# Side-chain replacements in a minibinder against a Schaedlerella arabinosiphila protein

The target is a nucleotidyltransferase domain-containing protein from Schaedlerella arabinosiphila, or possibly one domain of it.

Target sequence: MDLPEPILAGLQAMGKEFDLNRIILFGSRARCTNGERSDMDLALYVKDTKQYYNILDYTEEMETLLMFDIVDLNGSAVSSDLLDEIRRDGVILYEKV

Starting minibinder: MPWKLRKYFKKLKKQLAKLHKQHPGNKYFVLAEKTLAKVEELAKQGKYKAVMEGFIEAMHPIKKAIRLSGYIPKKPRDEVRDTVFEIYDEAAAQ

Structure prediction before any mutation:
Amino acid sequence: MDLPEPILAGLQAMGKEFDLNRIILFGSRARCTNGERSDMDLALYVKDTKQYYNILDYTEEMETLLMFDIVDLNGSAVSSDLLDEIRRDGVILYEKV
Amino acid sequence: MPWKLRKYFKKLKKQLAKLHKQHPGNKYFVLAEKTLAKVEELAKQGKYKAVMEGFIEAMHPIKKAIRLSGYIPKKPRDEVRDTVFEIYDEAAAQ
């Protein structure tokens, strides 16, 4: 996987702040096929829509030029292809005890 | 201000204006455009370290504008991101 250390630390702090079960990196950064400008593709399990938008706000306020794409694995619109990609390539960045 | 920086600032302003026109109720484009103007002024003064720091701050309203607009196709979104990186990298090279 390829991501800057300050971003990893910020995401682990996010996991603790929101009491997330885990944060999973997927996509090109998990496969190490990314460019320097590639988005951060994250999959996670959220309790409800309010927490989801609070997590989006958190990532938007991180001190980085990078953009985040956040997938809620509890969401009803997660395609089987996306689940297969996450299962195949996923890297756990944060996991609660 | 180096001609590459001038070119990239002009390009980013056009990109944001086009998206703003397509999403006129999104106030974060106004904030993004104002913040960009401040960063461009630093570049005109030759304050390239301040340009780099200013773009990290400018990305906050840009990211929020994109999220709160609902669907924006991936290509226009990626073009904004890439142009921000070109400005940042060129400022760092000065």
């Amino acid at each position: 996987m390829d991501l800057p250390e300050p971003i990893l630390a910020g995401l682990q702090a996010m996991g603790k702040e929101f009491d997330l079960n885990r944060i999973i990196l997927f996509g090109s950064r998990a496969r190490c096929t990314n460019g320097e400008r590639s988005d951060m593709d994250l999959a996670l399990y959220v309790k409800d829509t309010k927490q989801y938008y609070n997590i989006l706000d958190y990532t938007e306020e991180m001190e980085t030029l990078l953009m985040f794409d956040i997938v809620d694995l509890n969401g009803s619109a997660v395609s089987s292809d996306l689940l297969d990609e996450i299962r195949r390539d996923g890297v756990i960045l944060y996991e609660k005890v | 201000m180096p001609w590459k920086l001038r070119k990239y600032f002009k390009k980013l302003k056009k990109q944001l204006a086009k998206l703003h026109k397509q999403h006129p109720g999104n106030k974060y484009f106004v904030l993004a455009e104002k913040t960009l103007a401040k960063v461009e002024e630093l570049a005109k003064q030759g304050k390239y370290k301040a340009v780099m720091e200013g773009f990290i701050e400018a990305m906050h309203p840009i990211k929020k504008a994109i999220r709160l607009s609902g669907y924006i196709p991936k290509k226009p979104r990626d073009e904004v991101r890439d142009t921000v990186f070109e400005i940042y990298d060129e400022a760092a090279a000065q």

All structures and outcomes described here are predicted by computation, not measured in a laboratory.

## Trial 1: Valine in place of Asp82, leucine in place of Phe85

With valine in place of Asp82 and leucine in place of Phe85 in the binder, predicted affinity falls sharply. On helix 4, Phe85 lies against target Arg37, Leu65 and Leu66, while Asp82 only grazes that arginine. The variant cannot be placed reliably, perhaps because leucine covers less surface, though either replacement could be responsible. The start remains the working design.

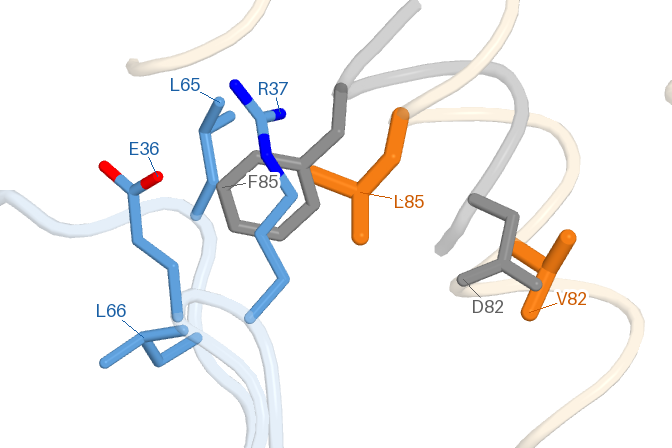
Replacements at binder positions 82 and 85, with old side chains gray, new ones orange, and target Glu36, Arg37, Leu65 and Leu66 blue. The close-ups each come from a single predicted structure, whose polar contacts are dashed; the text counts only contacts that most of the models share.

## Trial 2: Histidine in place of Ile56, methionine in place of Lys64

Histidine in place of Ile56 with methionine in place of Lys64 is computed to be highly unfavorable. On helix 3, Ile56 rests against target Glu63, and Lys64 forms a salt bridge with target Asp57. Uncharged methionine cannot keep that bridge, but no dependable complex emerges to show the new contacts.

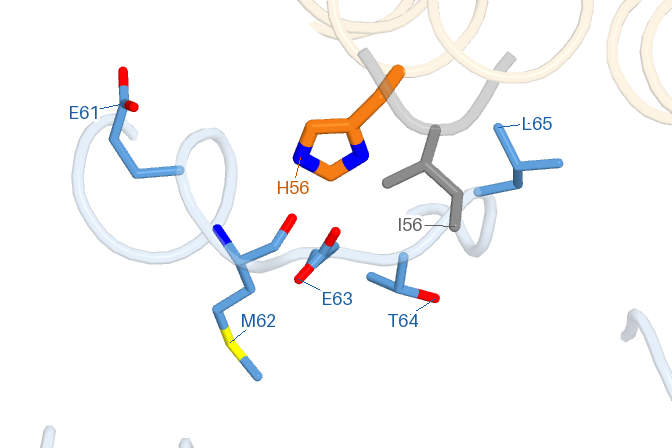
Histidine in place of Ile56, with target residues Glu61 through Leu65.

## Trial 3: Tryptophan in place of Ile56 and Lys63

With tryptophan in place of both Ile56 and Lys63, the design is far less likely to bind, by the model. Lys63, on helix 3, donates hydrogen bonds to the target backbone at Thr64 and Leu66. Bulky rings may fit poorly against this loop, although the variant's placement is too uncertain to tell.

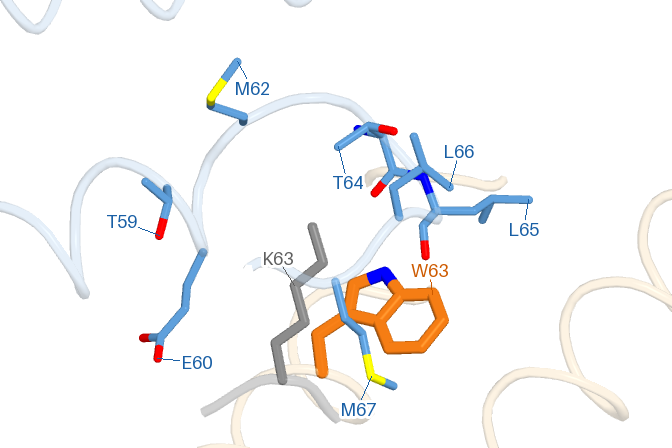
Tryptophan in place of Lys63, overlaid on the working design's pose, with target residues including Glu60, Thr64 and Leu66.

## Trial 4: Alanine in place of Phe55

Alanine in place of Phe55 makes predicted affinity rise sharply. Either side chain at this helix 3 position only brushes target Leu65. However, binder Ile56 now reaches that leucine, and binder Glu57 is no longer near the like charge of target Glu63. Removing the ring may let the helix settle more comfortably against the loop. Ala55 enters the working design.

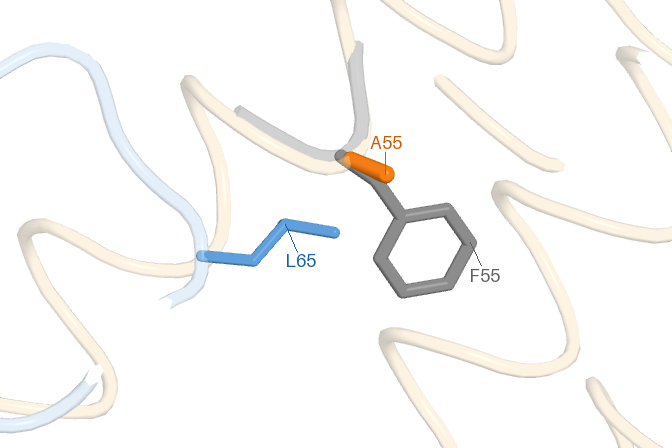
Alanine in place of Phe55, with target Leu65.

## Trial 5: Alanine in place of Met59

Alanine in place of Met59 is inferior by the score. Methionine extends from helix 3 onto target Leu65 and Met67, whereas alanine scarcely reaches target Thr64 and Leu65. The likely cost is lost hydrophobic packing, and Met59 stays.

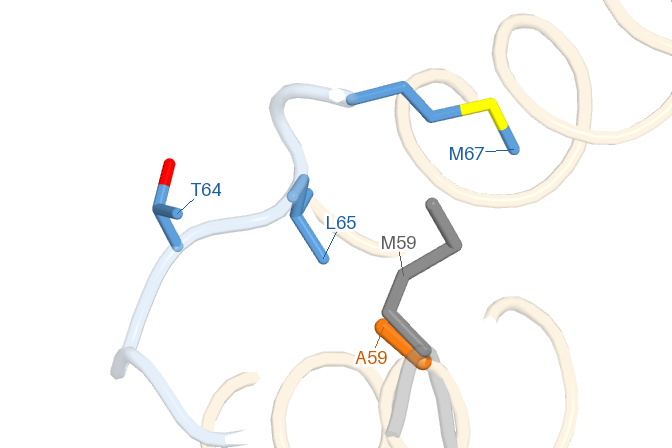
Alanine in place of Met59, with target Thr64, Leu65 and Met67.

## Trial 6: Histidine in place of Arg67 and Tyr88

Histidine in place of both Arg67 and Tyr88 is expected to hurt greatly. Arg67, on helix 3, leans on target Leu56 and forms salt bridges with target Asp57 and Glu60. The shorter histidine engages only that glutamate, through packing and a hydrogen bond. On helix 4, His88 meets target Leu65 as tyrosine does. The contacts point toward position 67, but the trial does not separate the replacements.

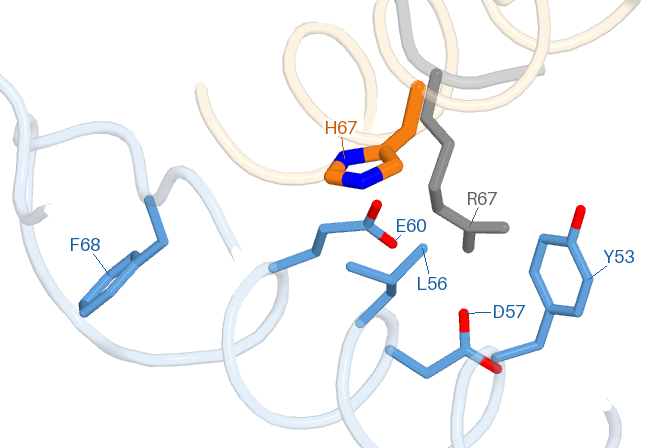
Histidine in place of Arg67, with target residues including Leu56, Asp57 and Glu60.

## Trial 7: Aspartate in place of Ala55, arginine in place of Asp78

Predicted affinity falls steeply with aspartate in place of Ala55 and arginine in place of Asp78. Asp78, on helix 4, sits near target Asp39, so reversing its charge might seem helpful, yet the variant finds no convincing binding mode. A new charge beside hydrophobic target Leu65 may be costly, or Arg78 may crowd the binder's own Arg77 and Arg81.

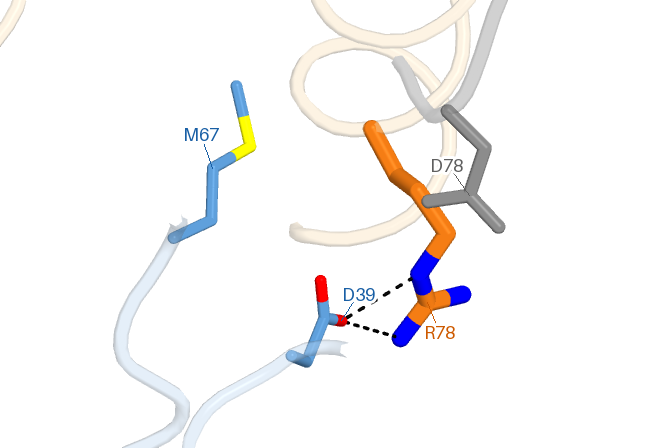
Arginine in place of Asp78, with target Asp39 and Met67.

## Trial 8: Glutamine in place of Lys64, alanine in place of Glu86

Glutamine in place of Lys64 with alanine in place of Glu86 is far inferior by the score. Lys64 pairs with target Asp57, and Glu86, on helix 4, with target Arg37. The neutral replacements make only glancing contact, with target Glu60 and Arg37 respectively. Lost charge pairing plausibly explains the drop, though each position's share is unknown.

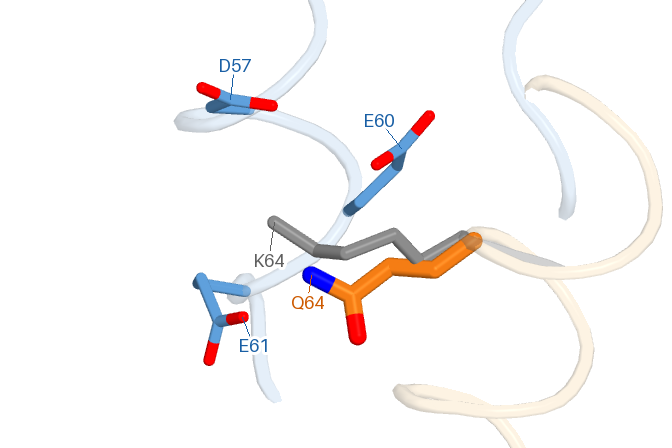
Glutamine in place of Lys64, with target Asp57, Glu60 and Glu61.

## Trial 9: Arginine in place of Lys63, aspartate in place of Glu86

With arginine in place of Lys63 and aspartate in place of Glu86, the design is more likely to bind, by the model. Arginine keeps lysine's hydrogen bonds to the target backbone at Thr64 and Leu66 and adds others at Glu60 and Met62, while Asp86 preserves the salt bridge with target Arg37. Elsewhere, binder His60 gains a hydrogen bond to target Glu61, binder Lys64 meets target Glu60, and binder Asp82 gains a backbone hydrogen bond with target Arg37.

Arginine's broad guanidinium group seems well suited to the loop's carbonyls, but the credit belongs to the pair. Both replacements join Ala55 in the working design.

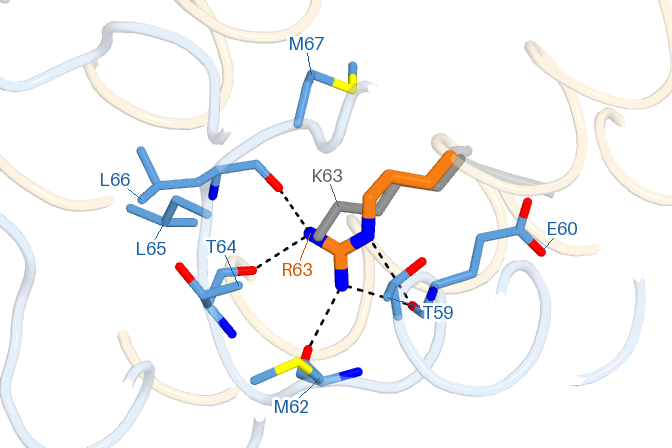
Arginine in place of Lys63, with target residues including Glu60, Met62, Thr64 and Leu66.

## Trial 10: Glutamine in place of Arg67, glutamate in place of Asp86

Glutamine in place of Arg67 with glutamate in place of Asp86 is computed to be strongly unfavorable. Gln67 still touches target Leu56 but gives up the salt bridges to target Asp57 and Glu60, while Glu86 stays paired with target Arg37. Binder His60 also trades its hydrogen bonds with target Glu61 and Met62 for bonding to the backbone of target Glu60. The visible losses lie along helix 3, though the return to Glu86 may contribute.

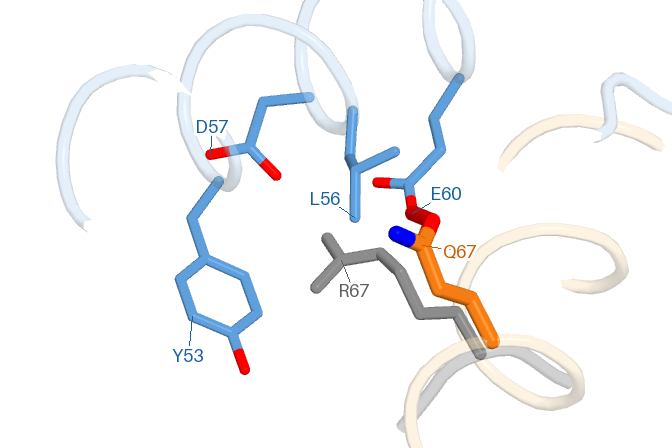
Glutamine in place of Arg67, with target Tyr53, Leu56, Asp57 and Glu60.

## Trial 11: Glutamate in place of Phe85

Glutamate in place of Phe85 brings a large fall in predicted affinity. It gains a salt bridge with target Arg37 and still meets target Leu65, but loses target Leu66, and binder Lys64 slips off target Glu60. An extra charge pair apparently cannot make up for an aromatic ring over these leucines.

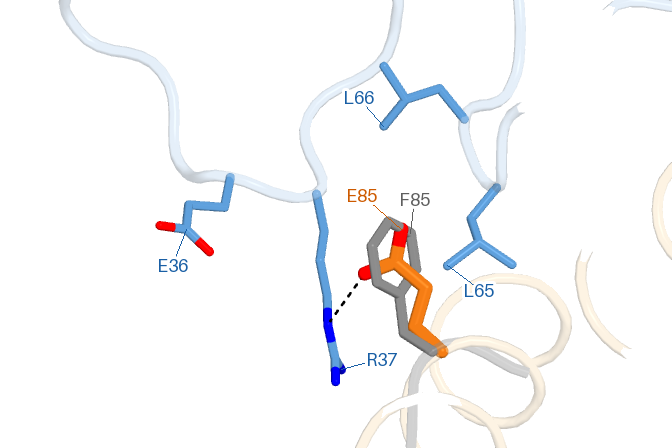
Glutamate in place of Phe85, with target Glu36, Arg37, Leu65 and Leu66.

## Trial 12: Lysine in place of Arg67, glutamate in place of Arg81

Lysine in place of Arg67 with glutamate in place of Arg81 is expected to hurt badly. From helix 4, Arg81 bonds to the backbone of target Arg37, lies along target Met67 and pairs with target Asp39. Lysine conserves the charge at 67, whereas Glu81 could repel that aspartate. This is only an inference, since the variant yields no trustworthy complex.

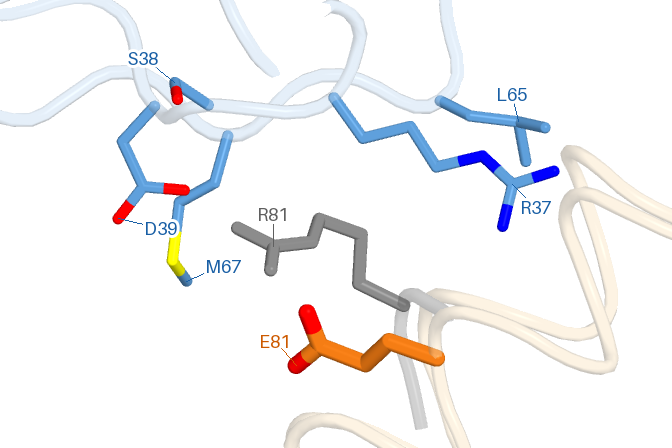
Glutamate in place of Arg81, with target residues including Arg37, Asp39 and Met67.

## Trial 13: Glutamate in place of Arg67

Glutamate in place of Arg67 is computed to be unfavorable. It maintains packing against target Leu56 and Glu60, but the salt bridges vanish and its charge now faces the like charge of Glu60. The retained packing may explain why a full charge reversal does not cost more.

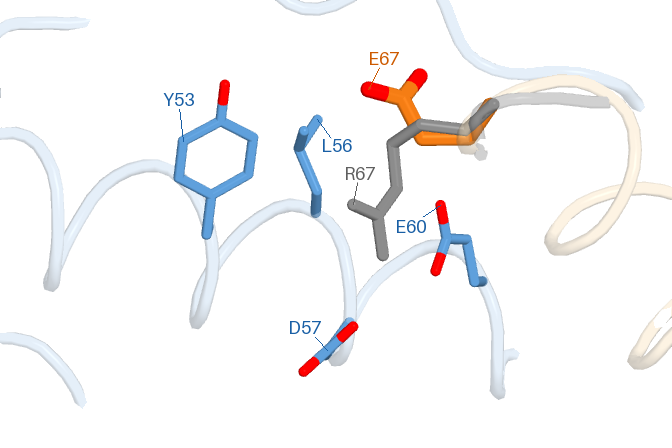
Glutamate in place of Arg67, with target Tyr53, Leu56, Asp57 and Glu60.

## Trial 14: Proline in place of Arg67

Proline in place of Arg67 leaves the design much less likely to bind, by the model. Arginine's hold on target Leu56, Asp57 and Glu60 disappears, with no persistent contact to succeed it. Proline also lacks a backbone amide hydrogen and may distort helix 3.

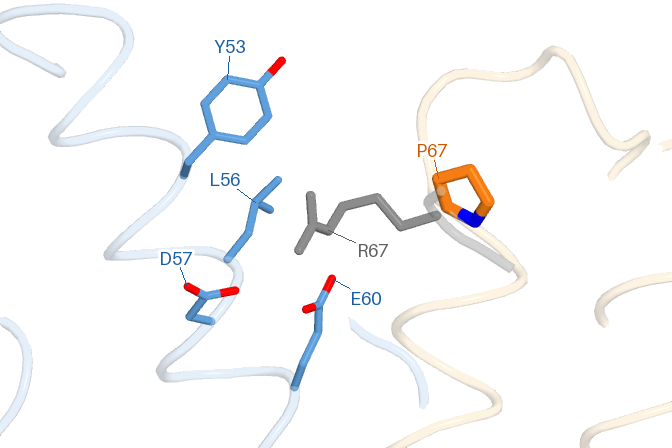
Proline in place of Arg67, with target Tyr53, Leu56, Asp57 and Glu60.

## Trial 15: Tryptophan in place of Phe85

With tryptophan in place of Phe85, predicted affinity is essentially unchanged. The larger ring covers target Arg37, Leu65 and Leu66 as before and also reaches target Glu36, to no evident benefit. The site seems to accept either aromatic residue, and the working design keeps Phe85.

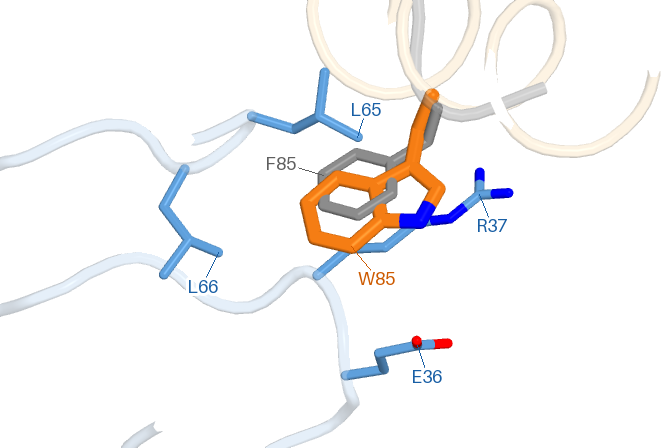
Tryptophan in place of Phe85, with target Glu36, Arg37, Leu65 and Leu66.

## Trial 16: Leucine in place of Arg63, glutamate in place of Phe85

Leucine in place of Arg63 with glutamate in place of Phe85 is greatly inferior by the score. The variant has no well-defined position on the target, and leucine's side chain cannot supply arginine's hydrogen bonds to the loop. Because Glu85 alone is already very costly, leucine's own effect remains unclear.

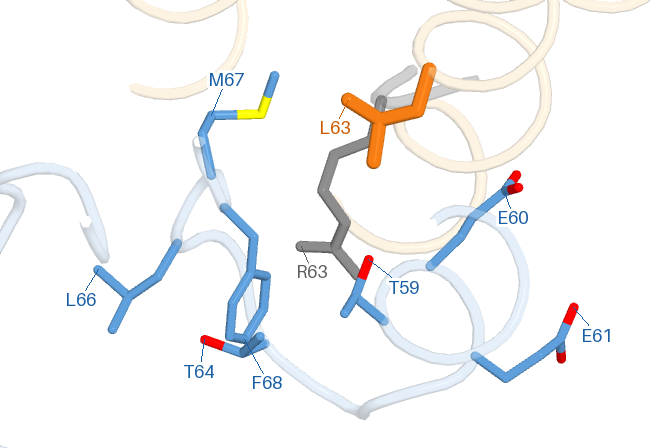
Leucine in place of Arg63, with target residues including Glu60, Thr64, Leu66 and Met67.

## Trial 17: Valine in place of Ile66

Valine in place of Ile66 is computed to be about neutral. Both side chains only skim target Met67 from helix 3, so shortening this one probably sacrifices little. Ile66 stays.

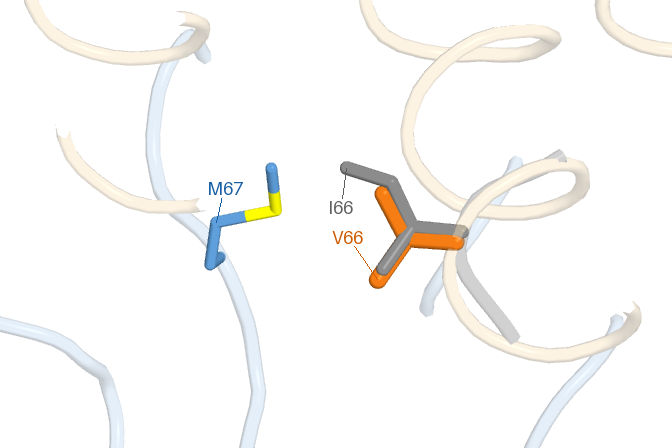
Valine in place of Ile66, with target Met67.

## The resulting design

The best design overall comes from trial 9 and is far superior to the start by the score, with a confidently predicted interface. It carries alanine in place of Phe55, arginine in place of Lys63 and aspartate in place of Glu86.

Final sequence: MPWKLRKYFKKLKKQLAKLHKQHPGNKYFVLAEKTLAKVEELAKQGKYKAVMEGAIEAMHPIRKAIRLSGYIPKKPRDEVRDTVFDIYDEAAAQ

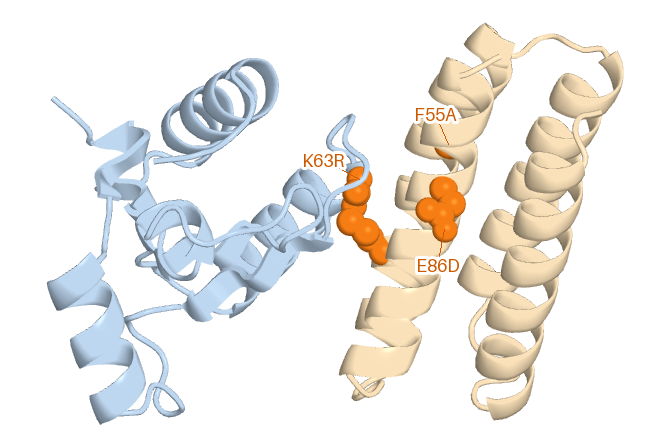
The whole final complex, with the target pale blue, the binder pale orange and side chains that differ from the start as orange spheres.

## What this target wants from a binder

The predictions favor hydrophobic cover for target Leu65, Leu66 and Met67, supplied by a long side chain such as methionine at binder position 59 and phenylalanine or tryptophan at 85. At nearby position 55, small alanine is preferred to bulky phenylalanine.

Around this patch, they favor complementary polar groups. On helix 3, Arg63 bonds to the target loop's backbone, while Lys64 and Arg67 face target Asp57 and Glu60. On helix 4, Arg81 pairs with target Asp39, and Asp86 with target Arg37. Support for binder positions 63, 64, 81 and 86 comes only from paired replacements and is less certain.

The predictions argue against trimming binder Met59 to alanine, putting an acid at 85, or exchanging Arg67 for an acid or proline. A new salt bridge is not expected to be worth the loss of aromatic packing on the target's leucines.